# Mutating a minibinder against a P2X7 intracellular domain

The surface covered by this 68-residue minibinder consists of helices and adjoining loops on the P2X purinoreceptor 7 intracellular domain-containing protein from Aspidochirotida. All structures and binding outcomes here came from computation, and none was measured.

Target: MTGRNEGGPRPYDFEPILARPRSPNAGHNVMPPVPRNEIDEERNRLLNMNWCSCGLCVFMPTEKECTCCNEVDNCREKLNSNSCITELPDFHNVCLDKTVLRTAIVMVRYARGLTNAQDHYDKKTYRYAAYRSFTAWIHGALGKRQRRVIPACAVSAIRSAYPAEDGIYQGFLEAQGEVEDALLL

Starting binder: NELKKEFKKYKVAFKKLAPMHKDMIKNYEEDDDDDYDDDDKIFVKRLKEIIKIGNIALEKIEKELDKL

In silico complex, binder last:
Amino acid sequence: MTGRNEGGPRPYDFEPILARPRSPNAGHNVMPPVPRNEIDEERNRLLNMNWCSCGLCVFMPTEKECTCCNEVDNCREKLNSNSCITELPDFHNVCLDKTVLRTAIVMVRYARGLTNAQDHYDKKTYRYAAYRSFTAWIHGALGKRQRRVIPACAVSAIRSAYPAEDGIYQGFLEAQGEVEDALLL
Amino acid sequence: NELKKEFKKYKVAFKKLAPMHKDMIKNYEEDDDDDYDDDDKIFVKRLKEIIKIGNIALEKIEKELDKL
């Protein structure tokens, strides 16, 4: 019997959590009493860019996605001081170069058993390939259900190179099961 | 000249991608057998195949381009 699902998508086959709303968080993790509202706003990554030390991040739809590359240990190992992961030549070569991404798409499609060559892949397919390549480049081997957030600066650069026609970026729906997935990102 | 430039782009791309995919294969085979089903085995087998095919193809194409 082969009807069992093994859980989420394959490794490296996801778009980061982004603009679409998560489960409604009204009342979720309600802030402390009113006198601390101003402090919570300074710590709320949706309200300021204090969390960005590389200078190239953008606001993301959730606080978890508002992550600077300097906050990701494996990114820091590749950085020198005062640089952004997106400024490394390897970032361009791995995550933005159309020839590299097309090659990655073909390899993954072959591995999935898809035999038809396509002359053209849409920008969503290129973004997914870029996210997969970034994750493999930065984190190496992740487990089947393990996911790491992609820094906002990297997401911004990838979306600028391969923008969605309608400006809508679909996030990862299984984020709603996050009780078991504290390390999925 | 244009063919040689385009080939070099693909060679660089493959050289960066193949090691990353080999690391992913090791994770599938070494880390957690309980989540390693038949579809994952087929995916890993084909990924190994395309890496091997790519290496052979790059060597053959480079040889032919050096004749130009």

Each design was compared with the working design, meaning the best one up to that point. Mutations always refer to the binder.

## R46M

Arg46, in the binder's second helix, had no assignable contacts because the starting binder could not be placed reliably on the target. With R46M introduced, binding was predicted to weaken. The placement stayed uncertain, leaving no structural explanation, and the mutation was dropped.

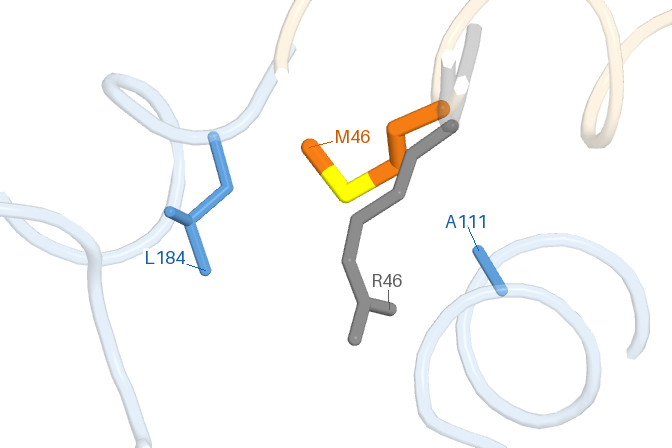
R46M near target Ala111 and Leu184, with the old binder overlaid on the new pose (old side chain gray, new orange, target blue). Dashes in these pictures mark polar contacts in a single prediction; the text goes by what most predictions agree on, which may be fewer bonds.

## L47N/I50E

Leu47 and Ile50, on the same helix, also had no known partners. Predicted binding under L47N/I50E was impaired, again without a dependable pose. Losing two hydrophobic side chains may have hurt, but neither mutation could be blamed individually. Neither was kept.

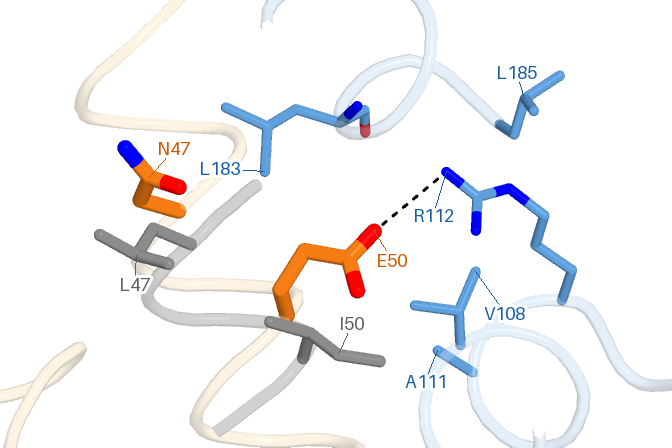
L47N/I50E near target Val108, Ala111 and Arg112, with the old binder overlaid on the new pose.

## Y36F

Tyr36 sat in the loop between the binder's helices, its contacts likewise unknown. Relative to the start, Y36F strengthened the predicted association and became the working design. The binder could now be placed, but Phe36 had no consistent partner, so contacts did not explain the gain.

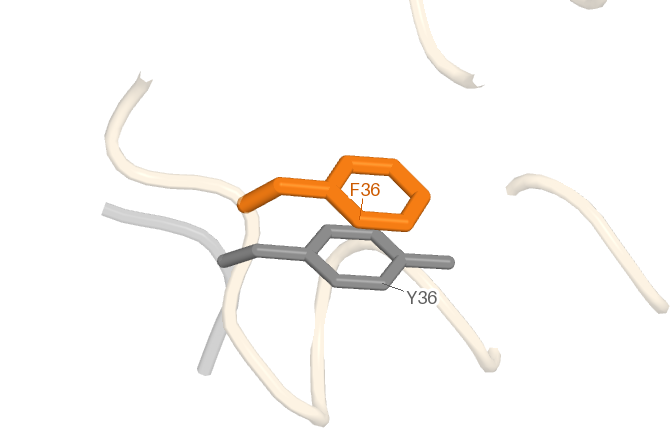
Y36F, with no target residue close enough to draw.

## K16L/D34A

Lys16, in the first helix, only grazed target Asp90 and Asn93, while loop residue Asp34 made no lasting contact. For predicted binding, K16L/D34A was highly beneficial, and both mutations were carried forward.

Leu16 nestled against target Asn93, Val94 and Val100, while Ala34 stayed unengaged. Elsewhere, binder Asn27 gained a hydrogen bond to the target's Gly140 backbone, and binder Phe36 and Glu49 met target Arg145 and Tyr110, respectively. Leucine plausibly suited the two valines better than a charged lysine, though a contribution from D34A could not be excluded.

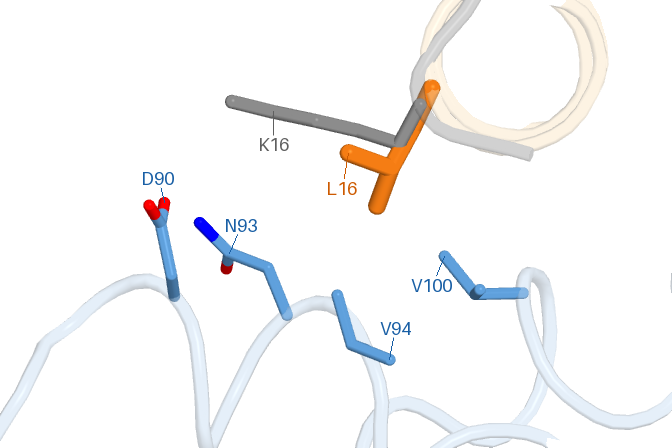
K16L beside target Asp90, Asn93, Val94 and Val100.

## L16E

Leu16 lay against target Asn93, Val94 and Val100. The L16E variant was predicted to lose a great deal of affinity, and no reliable pose remained. Burying a carboxylate against valines would cost it hydration with little in return. Together with the lysine result, this suggested a preference for an uncharged, hydrophobic side chain, and Leu16 stayed.

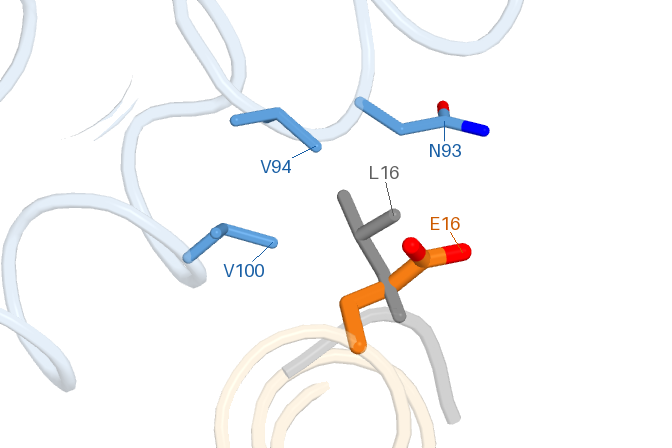
L16E beside target Asn93, Val94 and Val100.

## M20I/H21Y

In the first helix, Met20 contacted target Val94, Ala136 and Trp137, and His21 rested on target Met107. Predicted affinity after M20I/H21Y improved, and the pair joined the working design.

Both new residues kept the same partners, while binder Tyr28 lost touch with target Leu142. The less flexible isoleucine or the larger tyrosine ring may have fitted this nonpolar surface better, but neither was tested alone.

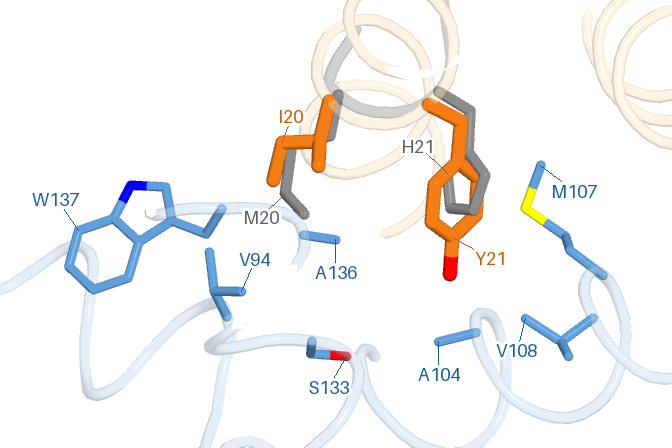
M20I/H21Y among target Val94, Met107, Ala136 and Trp137.

## D23R/D35G

Neither Asp23 in the first helix nor Asp35 in the loop held on to the target. With D23R/D35G introduced, binding was expected to stay about the same. Arg23 hydrogen-bonded to the target's Trp137 backbone and leaned on its Gly140, while Gly35 found no regular partner. The pair was not adopted.

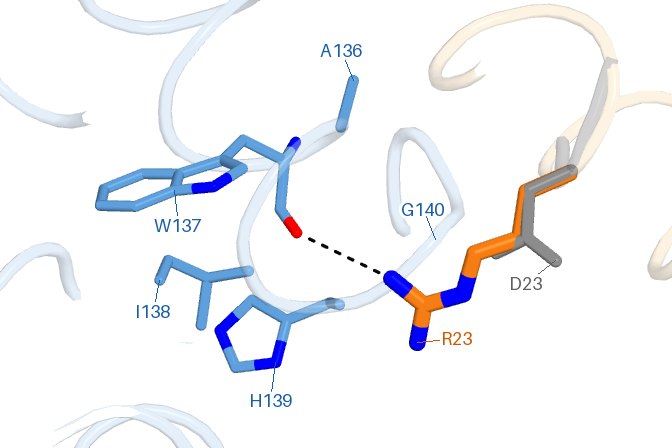
D23R, from the double mutant, near target Trp137, His139 and Gly140.

## D23R

Asp23, still without a stable partner, was next mutated alone. Modelled binding under D23R was essentially preserved. Arg23 again reached the target's Trp137 backbone, but that bond may only have replaced one to water while restraining a flexible side chain. Asp23 remained.

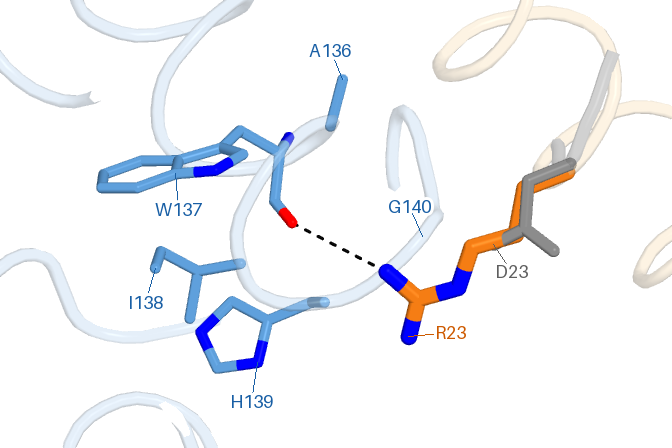
D23R alone, near target Ala136, Trp137 and Gly140.

## I50V

Ile50 sat against target Met107 and Tyr110. Relative to the working design, I50V did little to alter the predicted association. Valine kept both contacts, suggesting that a branched hydrophobic residue one carbon smaller sufficed. With nothing gained, Ile50 was retained.

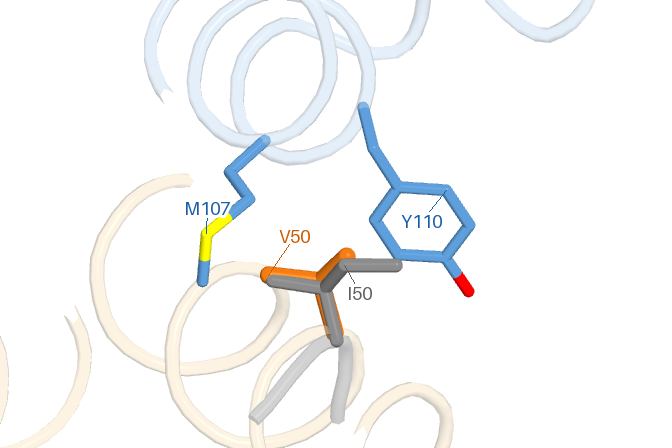
I50V beside target Met107 and Tyr110.

## N27W

Asn27, in the first helix, hydrogen-bonded to the target's Gly140 backbone. As far as predicted binding went, N27W was detrimental, and it was discarded.

Trp27 lay across target Ala141, Leu142 and Gly143 without that bond, and the binder shifted. Binder Ile20 lost target Val94 and Trp137, and binder Met24 lost target Gly140. The bulky ring apparently won its loop contacts at the expense of packing further along the helix.

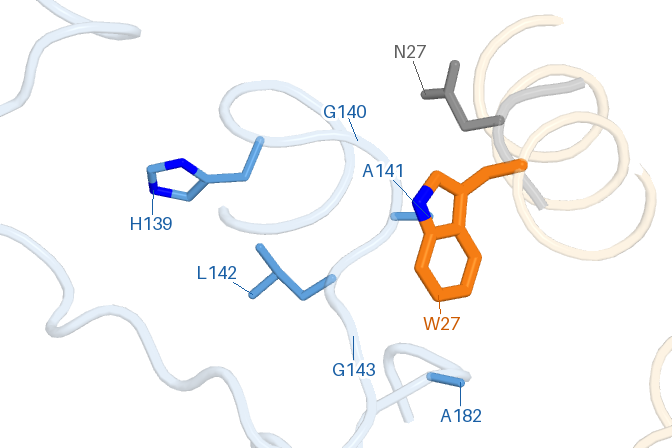
N27W beside target Gly140, Ala141, Leu142 and Gly143.

## F43Y/I53Y

On the second helix, Phe43 contacted target Ala111, Arg112 and Leu142, while Ile53 just brushed target Tyr110. The F43Y/I53Y variant was computed to lose affinity and was set aside.

Tyr43 kept Ala111 and Arg112 but lost Leu142, which binder Tyr28 now touched, and Tyr53 had no persistent contact. Binder Arg46 also lost its hydrogen bond to the target's Tyr110 backbone. The added hydroxyl at 43 may have disturbed the fit, though I53Y could also have been responsible.

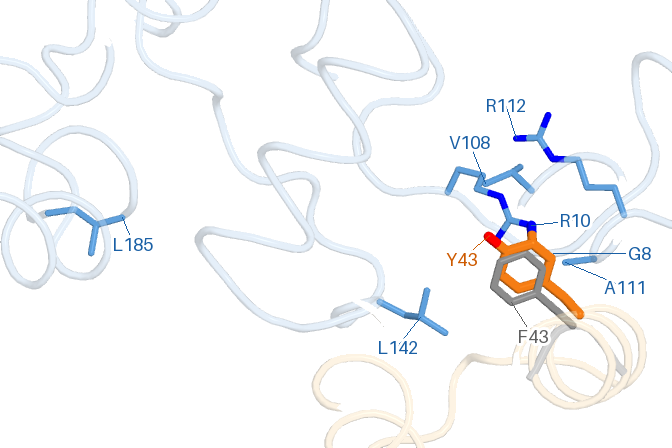
F43Y near target Val108, Ala111, Arg112 and Leu142.

## F43G/I50P

Phe43 bridged target Ala111, Arg112 and Leu142, and Ile50 covered target Met107 and Tyr110. Predicted affinity after F43G/I50P was sharply reduced, so neither was kept.

Gly43 lost the ring's contacts, while Pro50 retained both partners. The binder moved, bringing its Leu47 onto target Val108 but breaking the hydrogen bonds from its Asn27 and Arg46. Glycine and proline both tend to destabilize helices, so a distorted helix may have compounded the missing ring.

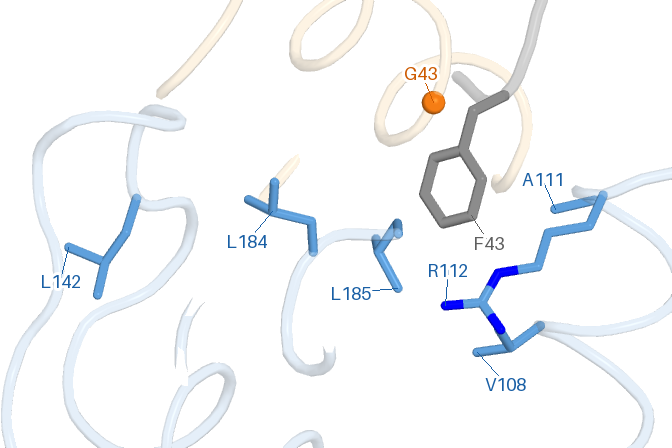
F43G near target Ala111, Arg112 and Leu142.

## D39E

Asp39, early in the second helix, had no consistent target partner. With D39E introduced, binding was predicted to remain much the same. The longer Glu39 formed a salt bridge with target Lys144, but such pairs often add little when water competes for both charges. It was not carried forward.

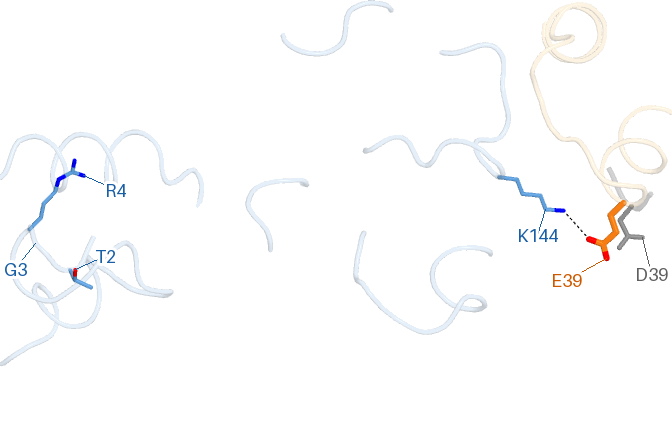
D39E near target Arg4 and Lys144.

## R46L

Arg46 hydrogen-bonded to the target's Tyr110 backbone and lay along its Tyr110, Ala111 and Gly113. Predicted binding under R46L was severely impaired, and arginine stayed.

Leu46 touched only Ala111. As the pose changed, binder Leu47 lost target Ala111 and binder Glu49 lost its hydrogen bond to target Tyr110. Arginine probably anchored this region by combining reach with a hydrogen-bond donor. The methionine tried earlier also lacked that donor, though its pose was too uncertain to confirm the link.

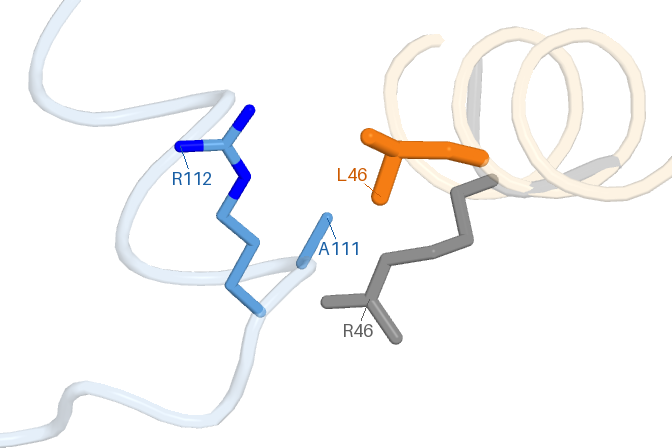
R46L near target Ala111 and Arg112, with the old binder overlaid on the new pose.

## M24H/L47Y

Met24, in the first helix, fitted against target Ala136, Gly140, Ala141 and Leu142, while Leu47 touched target Ala111. Relative to the working design, M24H/L47Y greatly weakened the predicted association and was rejected.

His24 hydrogen-bonded to the Gly140 backbone but lost Ala141 and Leu142, and Tyr47 spread onto target Met107 and Val108. In the shifted pose, binder Tyr21 left target Met107 for Ser133 and Ala136, binder Asn27 lost its hydrogen bond, and binder Phe43 lost target Leu142. Either new ring may have crowded the interface.

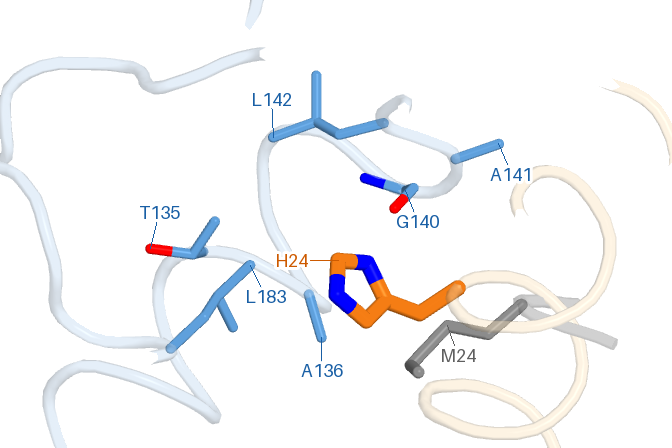
M24H near target Ala136, Gly140, Ala141 and Leu142.

## The final design

The best design overall carried K16L/M20I/H21Y/D34A/Y36F. It was predicted to bind far better than the start, with a confidently modelled interface.

Final binder: NELKKEFKKYKVAFKLLAPIYKDMIKNYEEDDDADFDDDDKIFVKRLKEIIKIGNIALEKIEKELDKL

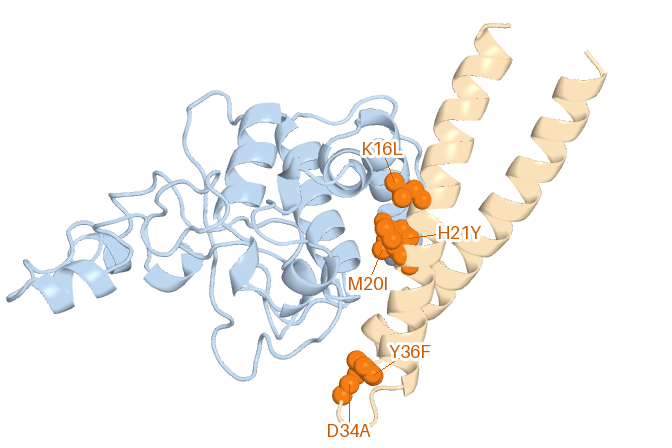
The final complex, with the target pale blue, the binder pale orange and the mutated side chains as orange spheres.

## What this target wants

The predictions favored a largely hydrophobic face on the binder's first helix: Leu16 against target Val94 and Val100, Ile20 against Val94 and Trp137, Tyr21 on Met107, and flexible Met24 beside Leu142. Binder Tyr10, Ala13, Phe14 and Leu17 extended that face over the target helix from Thr99 to Met107, but were never varied. On the second helix, the favored set was Phe43 and Leu47 around target Ala111, with isoleucine or valine at 50.

The favored polar anchors were binder Asn27 and Arg46, bonding to the target backbone at Gly140 and Tyr110, with binder Glu49 also bonding to Tyr110. Extra polar contacts from positions 23 and 39 brought no clear predicted benefit.

The predictions argued against charge at 16, tryptophan at 27 and hydrophobic replacements for Arg46. On the weaker evidence of paired mutations, they also disfavored new rings at 24 and 47, tyrosines at 43 and 53, and polar or helix-breaking residues in the second helix's hydrophobic face.